# A nanobody against an XkdX family protein

The starting design was a 121-residue nanobody, modelled against an XkdX family protein from Bacillota. The structures and binding outcomes described here are all computer predictions, not measurements.

Target sequence: MILQFRVQTYARAIYVFGTNRLTTRDGYPGLADGYYPEVQRYASKTYTTEQLDIALASGWITQAEYDETRAF

Starting nanobody: QVQLQESGGGLVQPGGSLRLSCAASGRTFNIQYMSWFRQAPGKEREFVATAVASGGRTFYADSVQGRFTVSRDNAKNTVYLQMNSLKPEDTAVYYCAIVILGDDGILRLYWGQGTQVTVSS

Structure prediction before any mutation:
Amino acid sequence: MILQFRVQTYARAIYVFGTNRLTTRDGYPGLADGYYPEVQRYASKTYTTEQLDIALASGWITQAEYDETRAF
Amino acid sequence: QVQLQESGGGLVQPGGSLRLSCAASGRTFNIQYMSWFRQAPGKEREFVATAVASGGRTFYADSVQGRFTVSRDNAKNTVYLQMNSLKPEDTAVYYCAIVILGDDGILRLYWGQGTQVTVSS
């Protein structure tokens, strides 16, 4: 079951604070099963291009993840 | 209040090398990340490389991994991009970008004007 508050908490952790990743890597935790597309969909609707550019420039998301997020 | 000046672009043959520089001036306290992006004609801007300002960590786009090296000189607030084994598909305007943590705790992204890199026979 996907919990919306958990989607939002994950999205902030990845795209705003850089404390999580969309997949577990570089010593940062990833997402619980089923949350990946929901977090990207939420981020697409919620964050500005500048916020997504910051996450990309900061190395918190990859170019592929950035492109996927924007495609929603 | 923040200015970024790129240099080092130009015309080079396939297989050649170029070194780009970007100097940040103005209000440059708390730089967190120094990055390179590029934009080819008719394409969206894409990430190339990032140097984390502290700790020595770097990140690269898959398409440049092993050919490009990002580095920084924190004393000069300058980021470099060493580009080796250049290919025609590397032809683009290369933009410097920096992420600064403001006193208000908000991250802000600043962009340079860009420098043209052309890889052609």
């Amino acid at each position: 079951m996907i919990l919306q508050f958990r989607v939002q908490t994950y999205a902030r952790a990845i795209y705003v604070f850089g404390t999580n990743r969309l997949t577990t890597r570089d010593g940062y935790p990833g997402l619980a099963d089923g949350y990946y597309p929901e977090v990207q969909r939420y981020a697409s609707k919620t964050y500005t291009t500048e916020q997504l550019d910051i996450a990309l420039a900061s190395g918190w998301i990859t170019q592929a993840e950035y492109d996927e997020t924007r495609a929603f | 209040q923040v200015q970024l000046q790129e240099s080092g672009g130009g015309l080079v043959q396939p297989g050649g090398s170029l070194r780009l520089s970007c100097a940040a001036s103005g209000r440059t306290f708390n730089i967190q990340y120094m990055s390179w992006f590029r934009q080819a004609p008719g394409k969206e801007r894409e990430f190339v490389a990032t140097a984390v300002a502290s700790g020595g960590r770097t990140f690269y786009a898959d398409s440049v991994q092993g050919r490009f090296t990002v580095s920084r000189d924190n004393a000069k607030n300058t980021v470099y991009l060493q580009m080796n084994s250049l290919k025609p598909e590397d032809t683009a305007v290369y933009y410097c970008a920096i992420v600064i943590l403001g006193d208000d705790g908000i991250l802000r992204l600043y962009w340079g004007q860009g420098t043209q890199v052309t890889v052609s026979s």

Residues are numbered sequentially along each chain, not by an antibody scheme.

The nanobody sat on a largely helical stretch of the target, from Asp53 to Trp60, using both its loops and its framework. From CDR1, Tyr33 lay against the target's Ser58 and Trp60, while Ser35 hydrogen-bonded to the backbone of Ala57. From CDR2, Thr50 also bonded to that backbone, Phe59 rested on Gly59, and Arg57 formed a salt bridge with Asp26. The CDR3 residues Leu107 and Leu109 covered the target's Ile54.

In the framework, Phe37 and Phe47 met the target's Leu56, and Trp111 lay against Asp53. Glu44 and Arg45 formed salt bridges with the target's Arg70 and Asp53, respectively.

## 1. p.Leu107Met and p.Arg108Val

The first mutant changed neighbouring CDR3 residues. Leu107 had packed against the target's Ile54 and Trp60, whereas Arg108 only grazed Ile54. Predicted binding was greatly reduced, and the starting design was kept.

No reliable pose emerged, so there were no new contacts to inspect. Methionine may have fitted less snugly than leucine, or valine may have altered the loop, but the effects could not be separated.

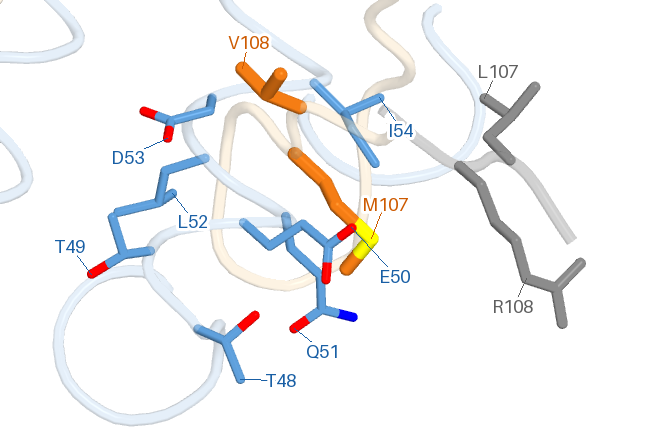
p.Leu107Met and p.Arg108Val on the earlier pose near target Glu50, Asp53 and Ile54, with old side chains gray, new ones orange and target residues blue. Only one of the repeated predictions is pictured each time, with dashes for its possible hydrogen bonds; the description keeps to bonds found in a majority of the models.

## 2. p.Phe59Tyr

This mutation added a hydroxyl to the CDR2 ring that rested on the target's Gly59. Predicted binding improved, and the mutant became the best design so far.

Tyr59 kept the contact with Gly59 and gained a hydrogen bond to the target's Arg21. The likely advantage was that it reached a polar partner without giving up the ring's packing.

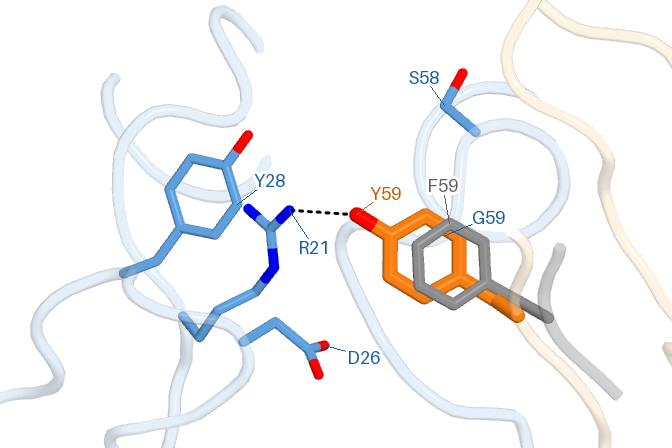
p.Phe59Tyr with target Arg21, Asp26, Tyr28 and Gly59.

## 3. p.Thr50Phe

With Tyr59 carried forward, the next mutation replaced Thr50 in CDR2, which had hydrogen-bonded to the backbone of the target's Ala57. The result was a large predicted loss, and threonine stayed.

The complex could not be modelled with confidence. Phenylalanine has no hydroxyl to offer, and its ring was probably too bulky so close to the target's main chain.

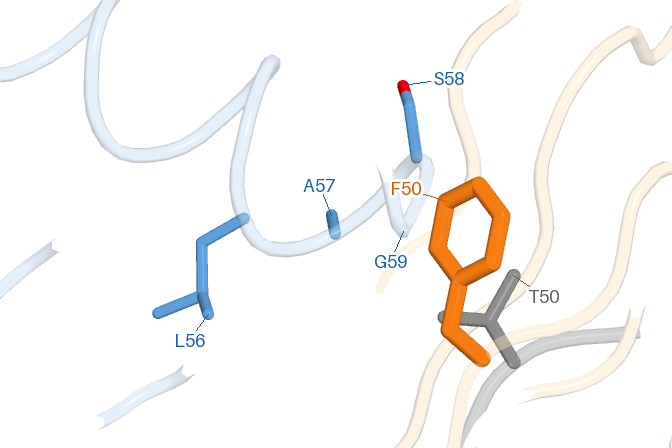
p.Thr50Phe on the earlier pose, beside target Leu56, Ala57 and Ser58.

## 4. p.Leu109Phe

Leu109 in CDR3 had lain against the target's Asp53 and Ile54. Exchanging it for phenylalanine was predicted to be very harmful, so it was retained.

The mutant had no dependable pose. Both residues are hydrophobic, which suggested a problem of shape: a broad, rigid ring may not settle against the helix as leucine did.

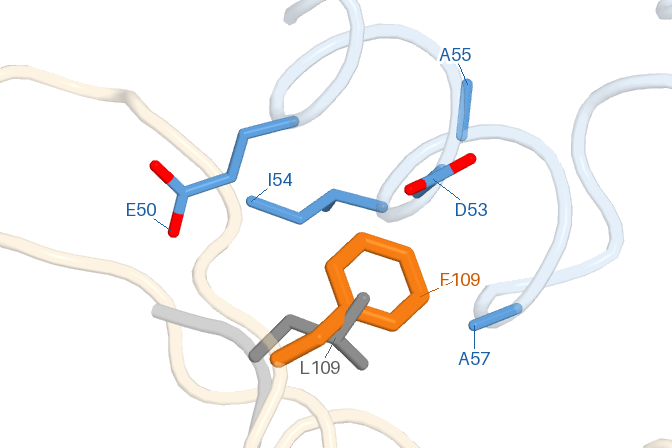
p.Leu109Phe on the earlier pose, near target Asp53, Ile54 and Ala57.

## 5. p.Tyr33Glu and p.Leu107Trp

Both of these binder positions touched the target's Trp60. Tyr33 hydrogen-bonded to it and also packed against it and Ser58, while Leu107 lay against it and Ile54. Predicted affinity fell steeply, and neither mutation was kept.

With no trustworthy pose, the cause remained open. Glutamate brought a charge to an uncharged patch, and tryptophan may have crowded Ile54.

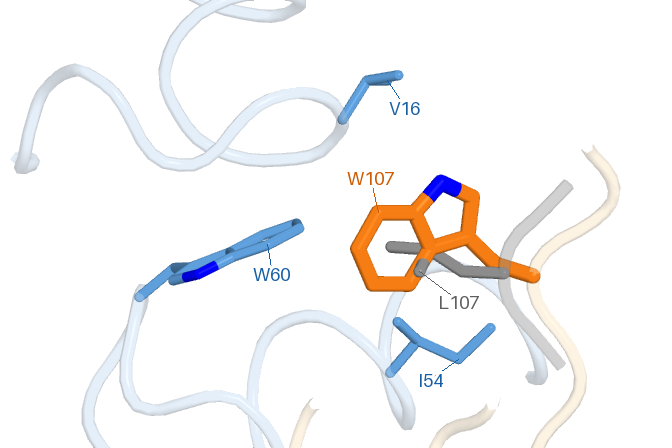
p.Leu107Trp on the earlier pose, with target Val16, Ile54 and Trp60.

## 6. p.Tyr33Phe

Here only the hydroxyl was removed from Tyr33, the CDR1 residue that contacted the target's Ser58 and hydrogen-bonded to Trp60. Predicted binding was sharply reduced, leaving the best design so far unchanged.

No convincing complex was obtained. The ring alone was apparently insufficient, which suggested that this position benefited from a side chain able to hydrogen-bond to the target.

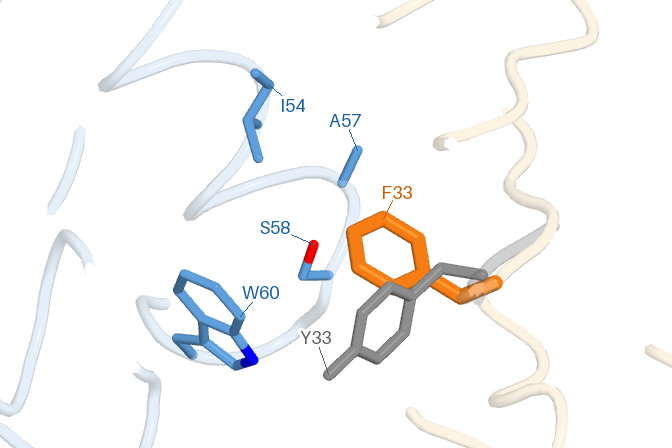
p.Tyr33Phe on the earlier pose, beside target Ser58 and Trp60.

## 7. p.Tyr59Glu

Glutamate replaced the binder's Tyr59, which had rested on the target's Gly59 and bonded to Arg21. This brought a large predicted loss, and tyrosine remained.

A salt bridge with Arg21 was chemically conceivable, but no reliable pose supported one. Both phenylalanine and tyrosine had laid a flat ring over the glycine, and losing that packing probably mattered.

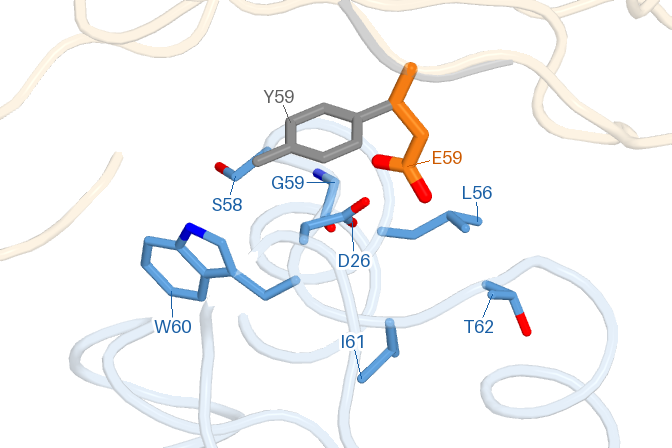
p.Tyr59Glu on the earlier pose, near target Asp26, Ser58 and Gly59.

## 8. p.Leu107Tyr and p.Leu109Ala

This mutant enlarged one CDR3 leucine and shortened the other. Both had covered the target's Ile54, with Leu107 also reaching Trp60 and Leu109 reaching Asp53. Predicted affinity dropped a long way, and both leucines were kept.

The binding pose was uncertain. Tyrosine might have crowded the site, alanine might have left a gap, or both.

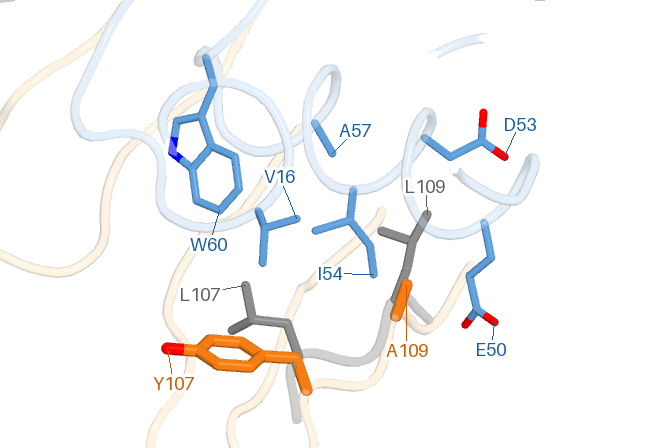
p.Leu107Tyr and p.Leu109Ala on the earlier pose, around target Asp53, Ile54 and Trp60.

## 9. p.Arg57Phe

Arg57 in CDR2 had paired with the target's Asp26 at the start, but in the best design so far it only brushed Tyr28. Replacing it with phenylalanine reduced predicted binding, though less drastically than the preceding mutations, and arginine stayed.

Phe57 made no persistent contact with the target. A long, flexible, positive side chain may have suited the loop around Asp26 better, although so faint a contact did not fully explain the loss.

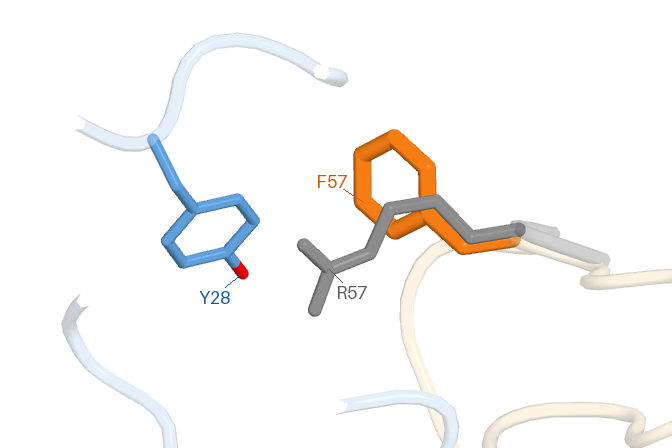
p.Arg57Phe with target Tyr28.

## 10. p.Tyr33Ser and p.Leu109Arg

Serine replaced the binder's Tyr33, which had met the target's Ser58 and Trp60, and arginine replaced Leu109, which had met Asp53 and Ile54. The pair was predicted to be strongly harmful and was discarded.

No pose was credible enough to interpret. Serine may have been too short to reach a partner. Arginine, despite the nearby Asp53, may have been a poor cover for the hydrophobic Ile54.

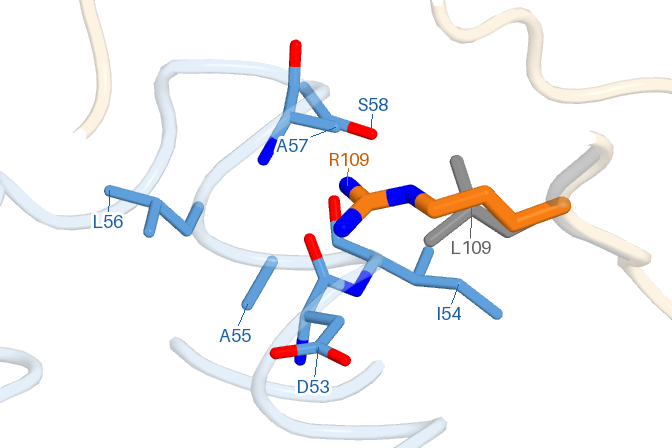
p.Leu109Arg on the earlier pose, near target Asp53, Ile54 and Ala57.

## 11. p.Arg108Leu

This mutation changed only Arg108, the CDR3 residue in glancing contact with the target's Ile54. Predicted binding was heavily reduced, and the mutation was not carried forward.

The mutant could not be placed confidently, and arginine's slight contact did not account for that. It may have supported the loop's shape or complemented the target's acidic Glu50 and Asp53 from a distance. Its loss alone might therefore have been enough to explain the first mutant.

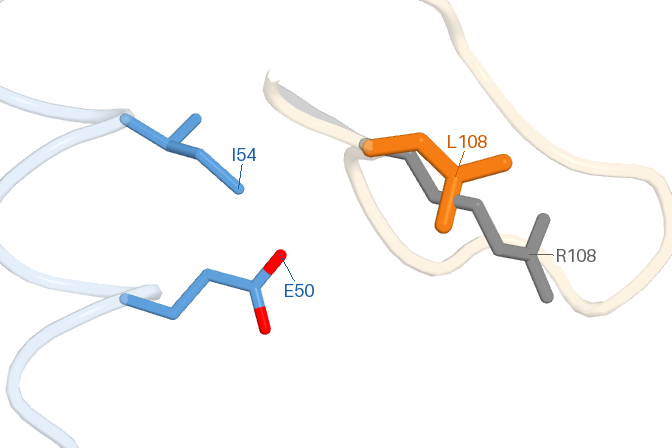
p.Arg108Leu on the earlier pose, with target Glu50 and Ile54.

## 12. p.Tyr33Asp and p.Tyr59Asp

Aspartate replaced both the binder's Tyr33, beside the target's Ser58 and Trp60, and its Tyr59, beside Arg21 and Gly59. The predicted loss was severe, so both tyrosines stayed.

There was no reliable pose. The result agreed with the earlier glutamate at position 59, where losing the ring was the likely problem, and so said little about position 33 itself.

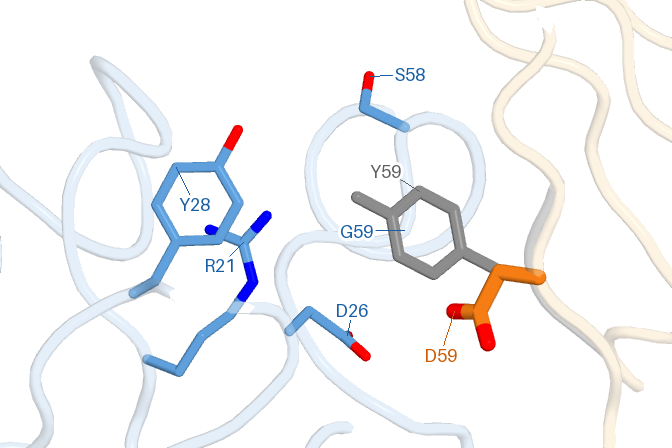
p.Tyr59Asp on the earlier pose, near target Arg21, Asp26 and Gly59.

## 13. p.Ser35Asp and p.Leu107Phe

In the best design so far, Ser35 of CDR1 touched the target's Ala57 and hydrogen-bonded to its backbone, while Leu107 contacted Ile54 and Trp60. With aspartate and phenylalanine in their places, predicted affinity fell markedly, and the pair was dropped.

The modelled arrangement was too uncertain to assign a cause. Aspartate could have buried a charge against the target's backbone, and phenylalanine could have been too broad for the leucine's place.

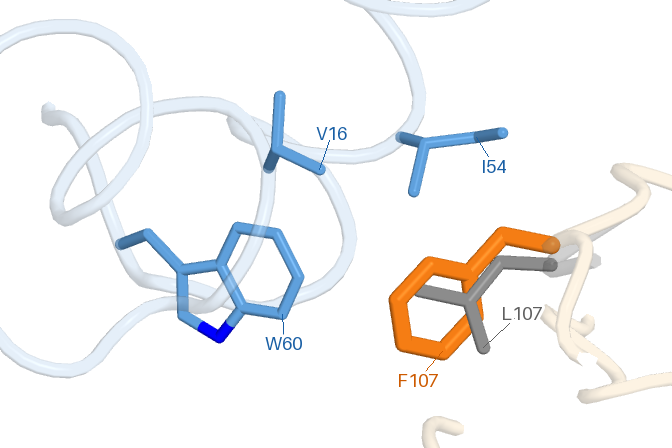
p.Leu107Phe on the earlier pose, beside target Val16, Ile54 and Trp60.

## 14. p.Leu107Ile

This mutation moved the branch point of the binder's Leu107 without changing its size or hydrophobic character. The leucine had packed against the target's Ile54 and Trp60. The exchange was predicted to be very harmful, and leucine was retained.

No dependable pose was found. Branching next to the backbone may have disturbed the packing or the CDR3 conformation. A need for leucine's particular shape would also fit the mutants carrying methionine or an aromatic residue here.

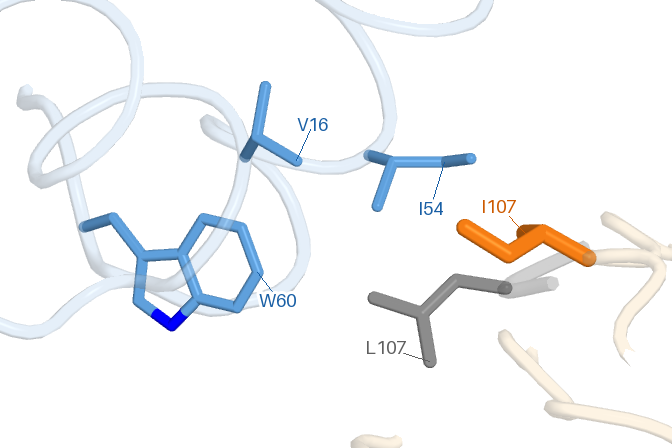
p.Leu107Ile on the earlier pose, with target Val16, Ile54 and Trp60.

## 15. p.Tyr33Trp and p.Val99Glu

Tryptophan replaced the binder's Tyr33, next to the target's Ser58 and Trp60. Glutamate replaced Val99 in CDR3, which lightly touched Ile54, Ala57 and Ser58. Predicted binding was greatly reduced, and neither was adopted.

Without a reliable pose, either could have been responsible. The larger ring may not have fitted, and glutamate put a charge near a mostly nonpolar surface.

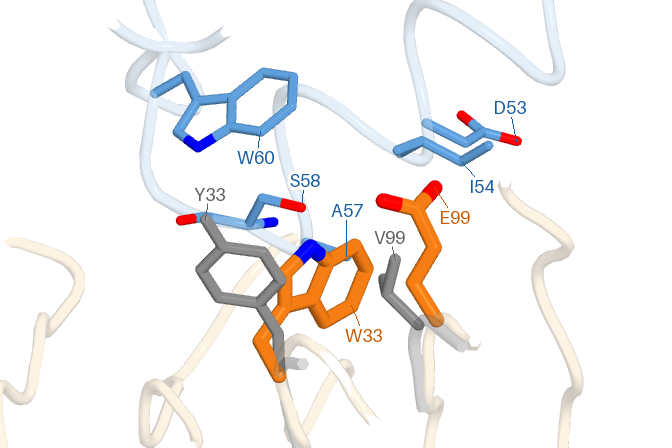
p.Tyr33Trp and p.Val99Glu on the earlier pose, near target Ile54, Ala57, Ser58 and Trp60.

## 16. p.Phe29Ser and p.Tyr33Asn

Both mutations lay in CDR1. Phe29 had no persistent target contact, whereas Tyr33 packed against the target's Ser58 and Trp60 and hydrogen-bonded to the latter. Predicted affinity rose, and this mutant became the best design so far.

Asn33 packed against Ser58 and hydrogen-bonded to it, but no longer contacted Trp60. Ser29 stayed clear of the target, and the binder's Ser35 lost its packing against Ala57. A neutral amide may have supplied the polar contact that phenylalanine could not, showing that the bond need not go to Trp60. Ser29 could also have helped by changing the loop, so neither mutation could be credited alone.

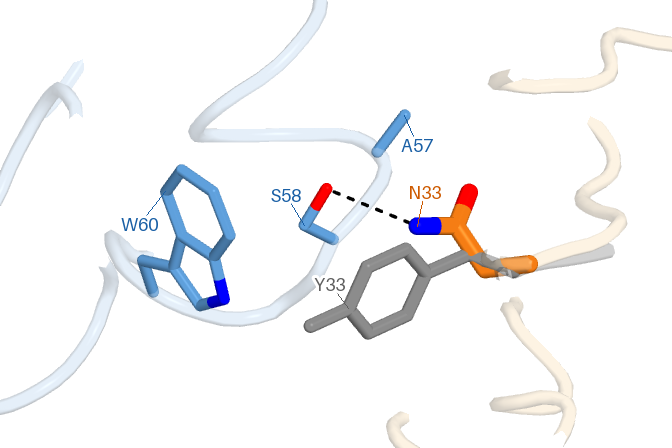
p.Tyr33Asn with target Ala57, Ser58 and Trp60.

## The best design and what the target favors

The best design overall carried p.Phe29Ser, p.Tyr33Asn and p.Phe59Tyr. It had a confidently modelled interface and a large predicted gain over the start.

Final nanobody: QVQLQESGGGLVQPGGSLRLSCAASGRTSNIQNMSWFRQAPGKEREFVATAVASGGRTYYADSVQGRFTVSRDNAKNTVYLQMNSLKPEDTAVYYCAIVILGDDGILRLYWGQGTQVTVSS

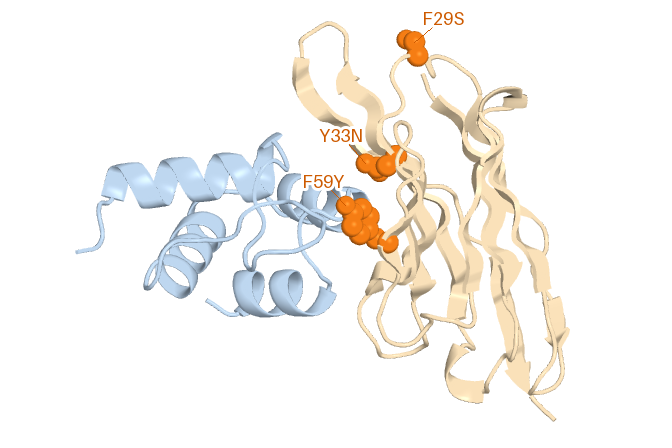
The final complex, with the target pale blue, the binder pale orange and the side chains that differ from the start as orange spheres.

The predictions favored close-fitting aliphatic residues over the target's Ile54, namely the binder's Leu107 and Leu109, with Val99 alongside. Near the target's Ala57 and Ser58, they favored compact, neutral hydrogen-bonding groups: Thr50 for the backbone of Ala57, and Asn33, tested only with Ser29, for Ser58. At binder position 59, they favored tyrosine, whose ring covered Gly59 while its hydroxyl reached Arg21.

The framework contacts were never varied, but most persisted. Phe37 and Phe47 covered the target's Leu56, and Glu44 and Arg45 paired with its Arg70 and Asp53. The predictions also favored keeping the binder's Arg108 and Arg57, although the latter ended up near the like-charged Arg21 of the target while bonding to the backbone of Asp26.

The changes to avoid, on these predictions, were phenylalanine at binder positions 33, 50, 57 or 109, an acid at 59, a hydrophobic replacement at 108, and even a conservative exchange of Leu107.